Client: The target is an RNA 2',3'-cyclic phosphodiesterase from Bacteroidales.

Target sequence: MKRTFIAIKILPRESMVEIFNHFREDLSREKIKWVDPESMHITLCFLGDTNEDKIPGLKDEIEKAVSFFPPLKLTFHGCGIFRNFRDPRVIWFGLEKNELLKDLKKSLDNTIEPFGFIPDKREFRPHLTMARIKWIRDISVLEDLIDAYKDEPVLVSEISEVIFYESILKPDGPVYIPLLKATLEGLALKM

Starting minibinder: SAAEEFERLVNEVLRSGSPESKKALRDFLEERFPEAPQNEIERVIALLVKLGGKVTEEDIERLLETFEKADPEDVAYKMILILEEVEKEQ

The two are predicted to dock like this:
């Protein structure tokens, strides 16, 4: 069994790095798990425990489904939290609505379902996690940071691939191993 | 406390397996751990229903430790590992 998921890798650059560092510096005394910048991603589908005999077929169908979509342009704007300031759990960079991303997500849900994976029924709310909060003593610092950046332009990313990952649980946090890097090639005239 | 509520909800699922008990635990875990994958939460619930009385007080203590200490993204997965270990010992 391998624990698997499908995601878009995001490499932070420029203002995204600056904002990430500002949050980390100002909240350095809090009990927060900061995401490694090299591991930042947007999760599209979480499959979970996956029989290894299904992996070759999943790779083929994921690659096919992804190939029908053109490269994406993802616009990150603002910072926020889940759930709220009374119960803060996650700090994230916001993603502007993207209909192509929404359609890609739906296509991937349909792709994995015949293999026995039930898609997440919650509303698709793509975001880029910057940190996971264990405990905060002084919420006012987080409030000030979110207020400062809630409407700030962050980054525009050009996306040419979707990655099918294995997640391996380690003491220092999960390690993500690419099983497939699928190219977004969906040009309608590329027939 | 959140830990006491978690234990109460787990015990209710173990006792009854009712749609209401399952929904209550699901809603609690999704609220507490907003990034936890839904299919992992459902797997935890399914294992609790399947195992029922085979889940001991010691096993519940392990689930509680995971609830309190594990990284939020891994909580449901670590609970699955505990419950699958219980299943294998049967």
């Amino acid at each position: 069994m391998k624990r698997t998921f499908i995601a878009i890798k995001i490499l932070p650059r420029e203002s995204m790095v600056e904002i990430f560092n500002h949050f980390r510096e100002d909240l350095s005394r809090e009990k927060i798990k900061w995401v490694d910048p090299e591991s930042m991603h947007i999760t599209l589908c979480f499959l979970g425990d996956t029989n290894e005999d299904k992996i070759p077929g999943l790779k083929d169908e994921i690659e096919k489904a992804v190939s029908f979509f053109p490269p994406l342009k993802l616009t990150f704007h603002g910072c926020g939290i889940f759930r709220n300031f009374r119960d803060p759990r996650v700090i994230w960079f916001g993603l502007e609505k993207n209909e192509l991303l929404k359609d890609l997500k739906k296509s991937l849900d349909n792709t994995i379902e015949p293999f026995g994976f039930i898609p997440d029924k919650r509303e698709f709310r793509p975001h880029l996690t910057m940190a996971r909060i264990k405990w905060i003593r002084d919420i006012s610092v987080l409030e000030d940071l979110i207020d400062a950046y809630k409407d700030e332009p962050v980054l525009v990313s050009e996306i040419s691939e979707v990655i099918f990952y294995e997640s391996i649980l380690k003491p220092d946090g999960p390690v993500y191993i690419p099983l497939l890097k699928a190219t977004l090639e969906g040009l309608a005239l590329k027939m | 406390s959140a830990a006491e509520e978690f234990e109460r909800l787990v015990n209710e699922v173990l006792r009854s397996g009712s749609p209401e008990s399952k929904k209550a635990l699901r809603d609690f875990l999704e609220e507490r751990f907003p990034e936890a994958p839904q299919n992992e939460i459902e797997r935890v619930i399914a294992l609790l229903v399947k195992l029922g009385g085979k889940v001991t007080e010691e096993d519940i203590e392990r689930l509680l430790e995971t609830f309190e200490k594990a990284d939020p993204e891994d909580v449901a997965y670590k609970m699955i590992l505990i419950l699958e270990e219980v299943e294998k010992e049967q």

What is the site like?

Consultant: It is mostly strands with adjoining loops, rich in positive charge from target Arg3, Arg83, Arg122 and Arg132, with nonpolar patches at Phe46, Phe82 and Leu169. All structures and outcomes here are computed predictions of the interface, not measurements.

Client: How do the binder substitutions Glu30Ile and Asp71Val fare against the starting design, our baseline?

Consultant: Far worse, by prediction. In helix 2, Ile30 largely loses its packing on target Arg122. Loop residue Val71 rests on target Lys134 but gives up salt bridges to it and Lys33. Either substitution could be responsible.

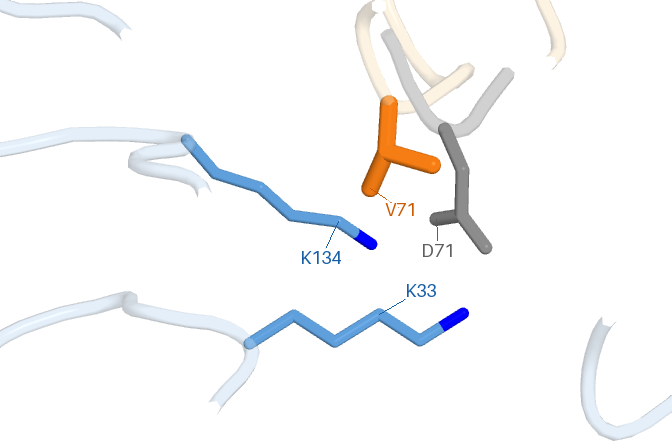
Asp71Val near target Lys33 and Lys134, with old side chains gray, new ones orange and target residues blue. In every panel, a dashed line is a polar contact in that particular model; a bond that most other predictions lack is treated as absent in the text.

Client: What is your estimate of binding with Arg32His and Gln38Glu?

Consultant: Weaker, by this estimate. His32 trades a like-charge approach to target Arg89 for a backbone hydrogen bond. But Glu38, in helix 3, stops packing on target Arg122 and brings negative charge beside Asp120, probably causing repulsion.

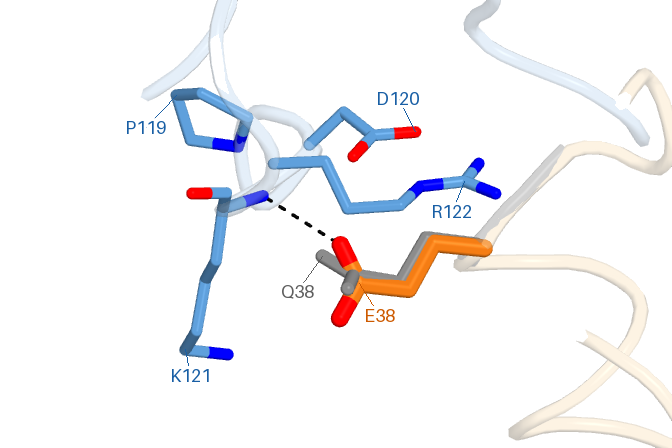
Gln38Glu beside target Asp120, Lys121 and Arg122.

Client: Glu35His with Glu73Trp: keep or toss?

Consultant: Toss; predicted binding is far worse. Both loop glutamates lose salt bridges to target Arg132, and His35 hydrogen-bonds to target His127 but no longer Thr129. New aromatic packing around target Val90 apparently cannot compensate.

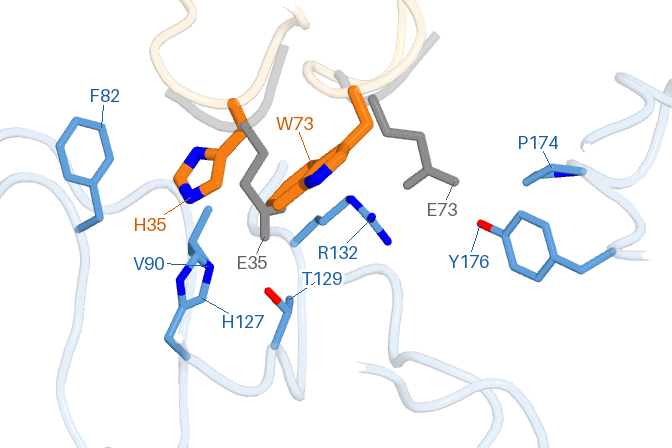
Glu35His and Glu73Trp near target Val90, His127, Thr129 and Arg132.

Client: How does the mutant with Glu30Val, Glu31Asp and Lys69Asn compare?

Consultant: It is predicted to fare worse. Val30 still meets target Arg122, Asp31 keeps the salt bridge to Arg83, and Asn69 keeps the backbone hydrogen bond to Lys134. Binder Gln38 slips off target Asp120, but the contacts offer no clear explanation.

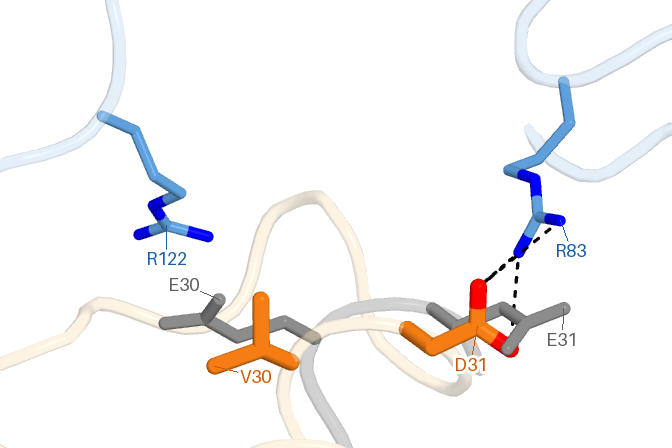
Glu31Asp and Glu30Val with target Arg83 and Arg122.

Client: Would Asn39Ser, Glu73Gln and Lys78Leu strengthen, weaken or preserve binding?

Consultant: Preserve it, as modelled, so the baseline stands. Ser39 drops hydrogen bonds to the backbone of target Phe46 and Leu47, Gln73 replaces its Arg132 salt bridge with a hydrogen bond, and Leu78 still contacts Leu169. Those original polar groups seem dispensable.

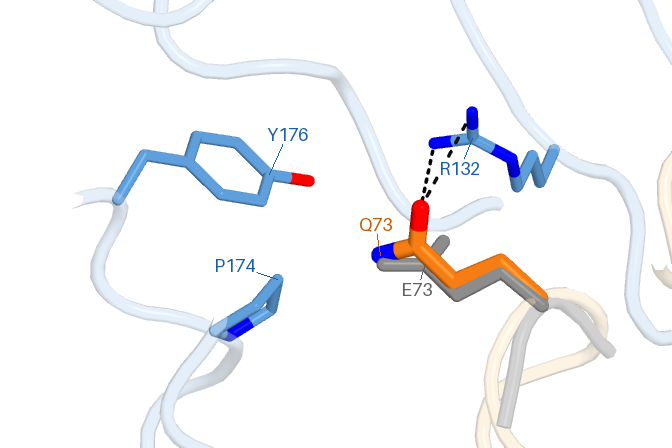
Glu73Gln near target Arg132 and Pro174.

Client: Keep or toss Glu31Trp with Glu40Tyr?

Consultant: Either; predicted binding is about level, so we stay put. Salt bridges to target Arg83 and Arg3 disappear, but Trp31 lies against Arg83 and Tyr40 against Arg3, Phe46 and Gly48. Aromatic contact with arginine may replace charge pairing.

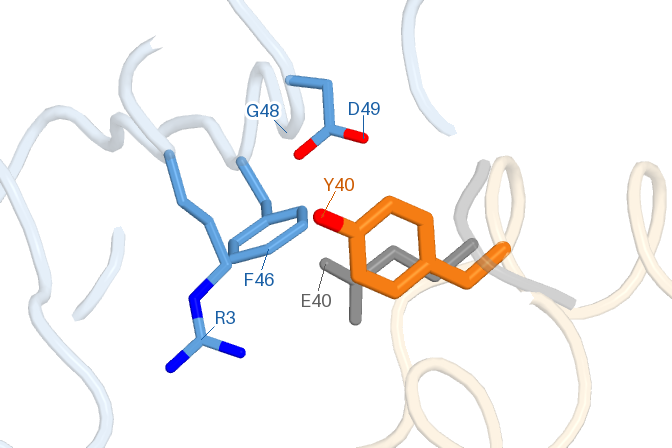
Glu40Tyr by target Arg3, Phe46 and Gly48.

Client: How do Arg32Met, Glu40Asp and Glu73Pro fare?

Consultant: Worse, in the prediction. Met32 sheds its like charge near target Arg89 but only grazes the surface. The shorter Asp40 keeps the Arg3 salt bridge yet leaves target Phe46, and Pro73 touches Arg132 without pairing charges. Small losses may add up.

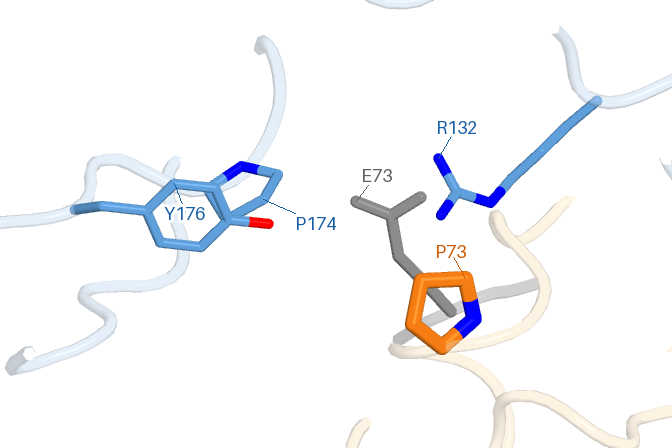
Glu73Pro beside target Arg132.

Client: Your best estimate for Glu31Asn, Pro37Trp and Glu40Trp?

Consultant: Much weaker predicted binding. No reliable bound arrangement emerges, so the new contacts are unknown. Binder Pro37 and Glu40 both sat against target Phe46, where two tryptophans may not fit.

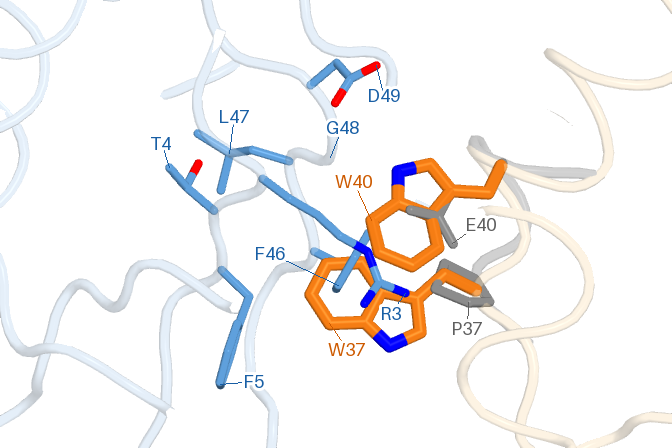
Pro37Trp and Glu40Trp overlaid on the baseline's pose, near target Arg3 and Phe46.

Client: Is Glu30Asp with Glu35Ala one to keep?

Consultant: Toss it; computed binding worsens. Asp30 scarcely reaches target Arg122. Ala35 loses the hydrogen bonds to target His127 and Thr129 and the salt bridge to Arg132, plausibly the greater cost.

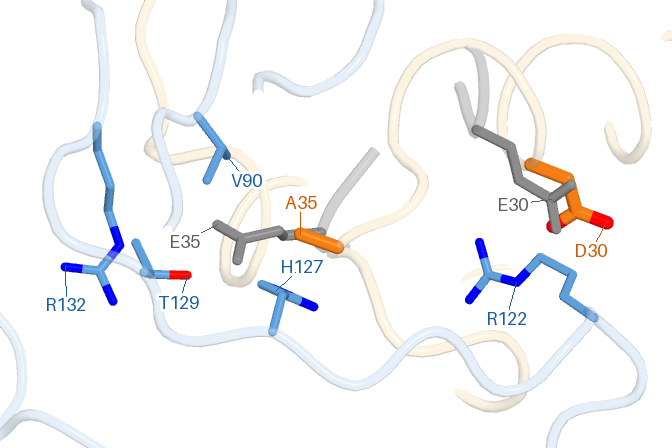
Glu35Ala and Glu30Asp with target Arg122, His127, Thr129 and Arg132.

Client: How do Asp71Gly and Asp74Phe compare with the baseline?

Consultant: About equally, by prediction, so neither is adopted. Gly71 loses salt bridges to target Lys33 and Lys134. In helix 5, Phe74 exchanges its Arg3 salt bridge for packing across target Arg3, Leu169 and Pro174, perhaps offsetting the losses.

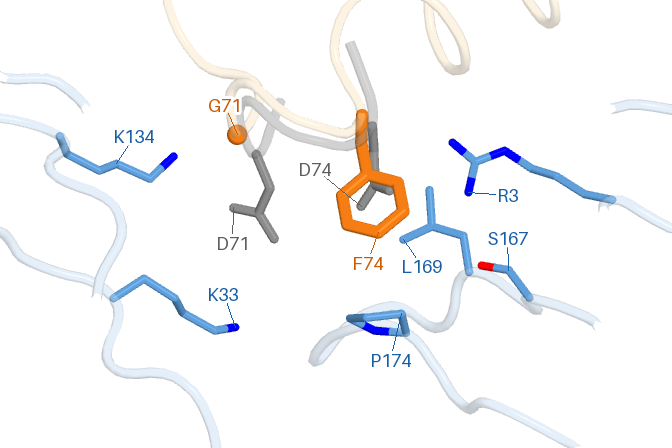
Asp74Phe and Asp71Gly near target Arg3, Lys134, Leu169 and Pro174.

Client: What would Pro37Ile, Glu40Ile and Asp74Ile do to binding?

Consultant: Weaken it greatly, by this estimate, with no trustworthy placement of the binder. Both acids that paired with target Arg3 are gone, as is the proline against Phe46, whose rigid ring may shape the binder's loop.

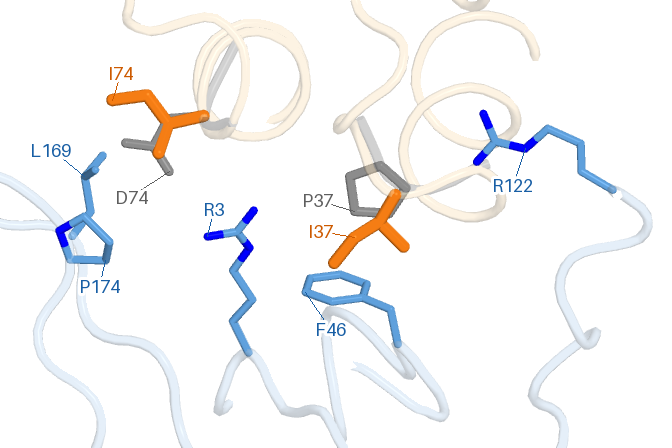
Pro37Ile and Asp74Ile laid onto the baseline's pose, near target Arg3, Phe46 and Leu169.

Client: Glu35Val and Tyr77Thr: keep or toss?

Consultant: Toss; predicted binding declines. Val35 touches target Phe82 but cannot make glutamate's polar bonds. Thr77 hydrogen-bonds to target Arg3 yet leaves Leu169. Every mutant replacing Glu35 has lost ground, suggesting it matters, though it never changes alone.

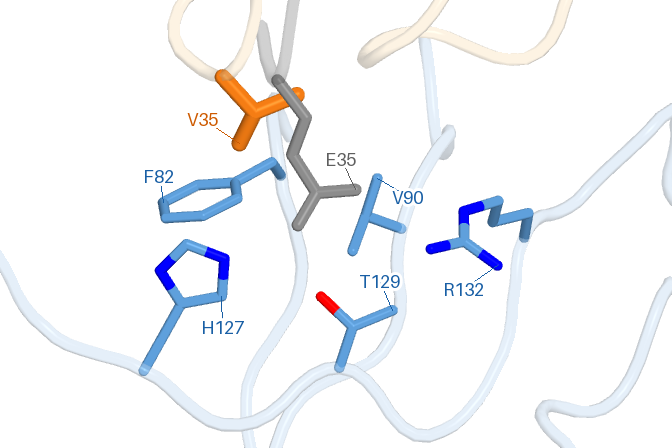
Glu35Val among target Phe82, His127, Thr129 and Arg132.

Client: How does Glu31Asp with Asn39Val fare?

Consultant: Better, by prediction, and it becomes the baseline. Asp31 retains its salt bridge to target Arg83 and adds a backbone hydrogen bond. Val39 only brushes target Phe46, Leu47 and Gly48, losing asparagine's hydrogen bonds, while binder Pro72 gains contact with Arg132. Asp31 also appeared in a poorer mutant, so the credit is uncertain.

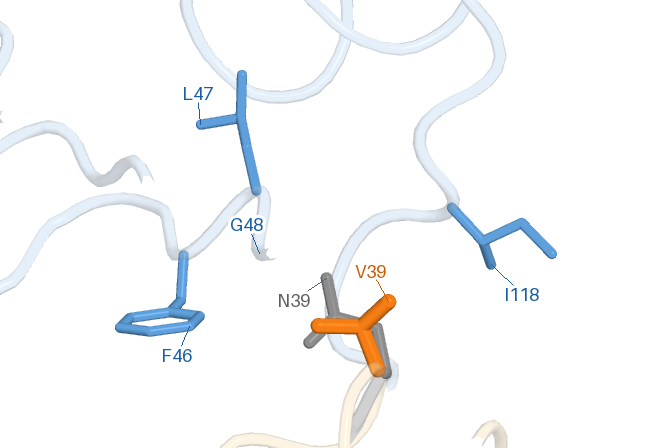
Asn39Val beside target Phe46, Leu47 and Gly48.

Client: Do Glu73Asp and Tyr77Gln strengthen, weaken or preserve binding?

Consultant: They preserve it, by this estimate, and are not carried forward. Asp73 pairs with target Lys33 as well as Arg132. Gln77 keeps tyrosine's packing partners and hydrogen-bonds to target Arg3, but binder Asp74 loses its salt bridge there. The changes may cancel.

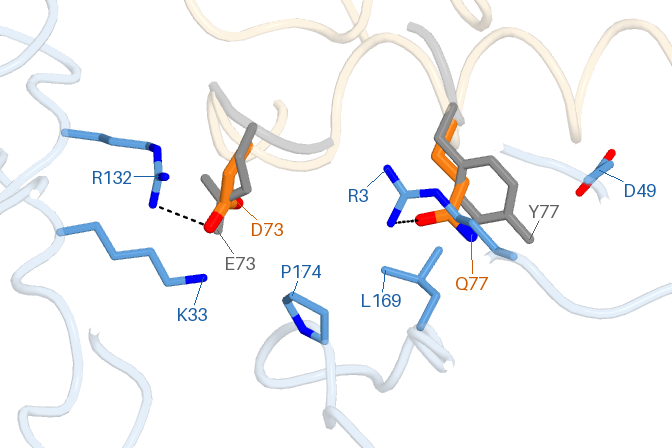
Glu73Asp and Tyr77Gln with target Arg3, Lys33, Arg132 and Leu169.

Client: Keep or toss Ala70Gly, Glu73Arg and Glu84Arg?

Consultant: Keep; predicted binding improves, making this the baseline. In helix 5, Arg84 turns a like-charge encounter with target Asp49 into a salt bridge. Arg73 sacrifices its pairing with target Arg132, but hydrogen-bonds to His41 and Thr43 and lies against Phe46. Gly70 loses only a faint touch on target Lys134. The arginines are the likelier contributors, though neither is isolated.

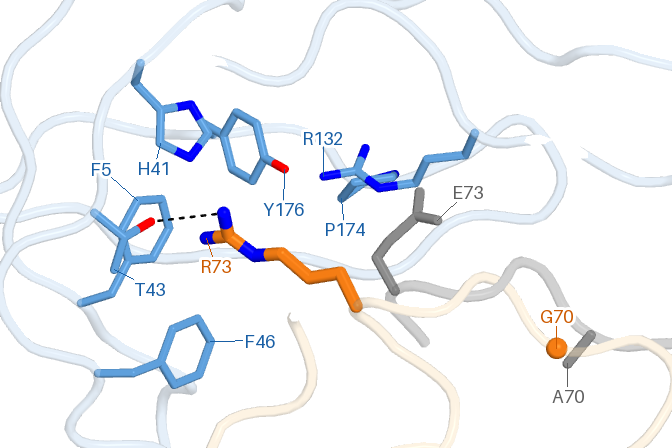
Glu73Arg and Ala70Gly, with target His41, Thr43, Phe46 and Arg132.

Client: How do Glu58Lys and Lys78Arg fare?

Consultant: About the same, as computed, so the baseline stays. Position 58, in helix 4, has no lasting target contact with either residue, and Arg78 rests on target Leu169 much as lysine does.

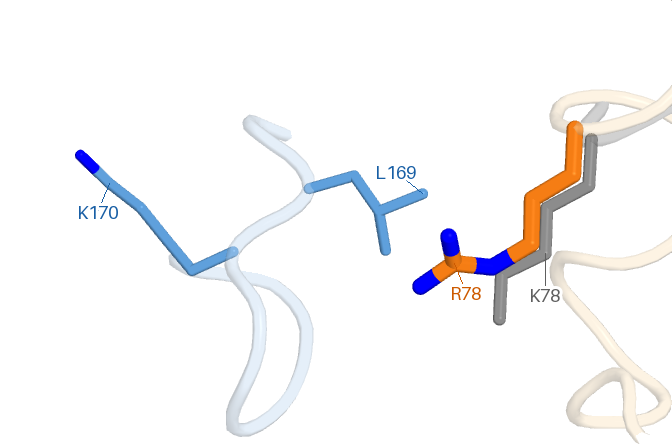
Lys78Arg near target Leu169 and Lys170.

Client: Which design is best overall?

Consultant: The one carrying Glu31Asp, Asn39Val, Ala70Gly, Glu73Arg and Glu84Arg. It is predicted to be far better than the start, with a confidently modelled interface.

Final sequence: SAAEEFERLVNEVLRSGSPESKKALRDFLEDRFPEAPQVEIERVIALLVKLGGKVTEEDIERLLETFEKGDPRDVAYKMILILREVEKEQ

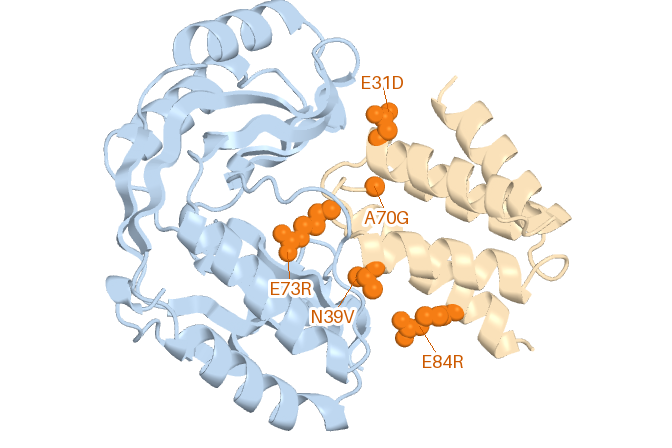
The final complex, with the target pale blue, the binder pale orange and side chains differing from the start as orange spheres.

Client: What does this target want from a binder?

Consultant: The predictions favor a loop with Glu35 engaging target His127, Thr129 and Arg132, Pro37 against Phe46, and neutral Gln38 just beyond it, beside Asp120. They favor acids at binder positions 31, 40 and 74 facing target Arg83 and Arg3, although some aromatic replacements are tolerated. Despite the positive surface, arginine suits binder position 73, reaching target His41 and Thr43, and position 84, opposite Asp49. Binder positions 77 and 78 do well with side chains long enough to meet target Leu169.

The predictions argue against removing Glu35, putting an acid beside target Asp120, or replacing binder Pro37 and Glu40 together with bulky hydrophobic residues. Mutants altering binder Glu30 or Arg32 also all do worse. Because substitutions come in groups, each single-position preference remains an inference.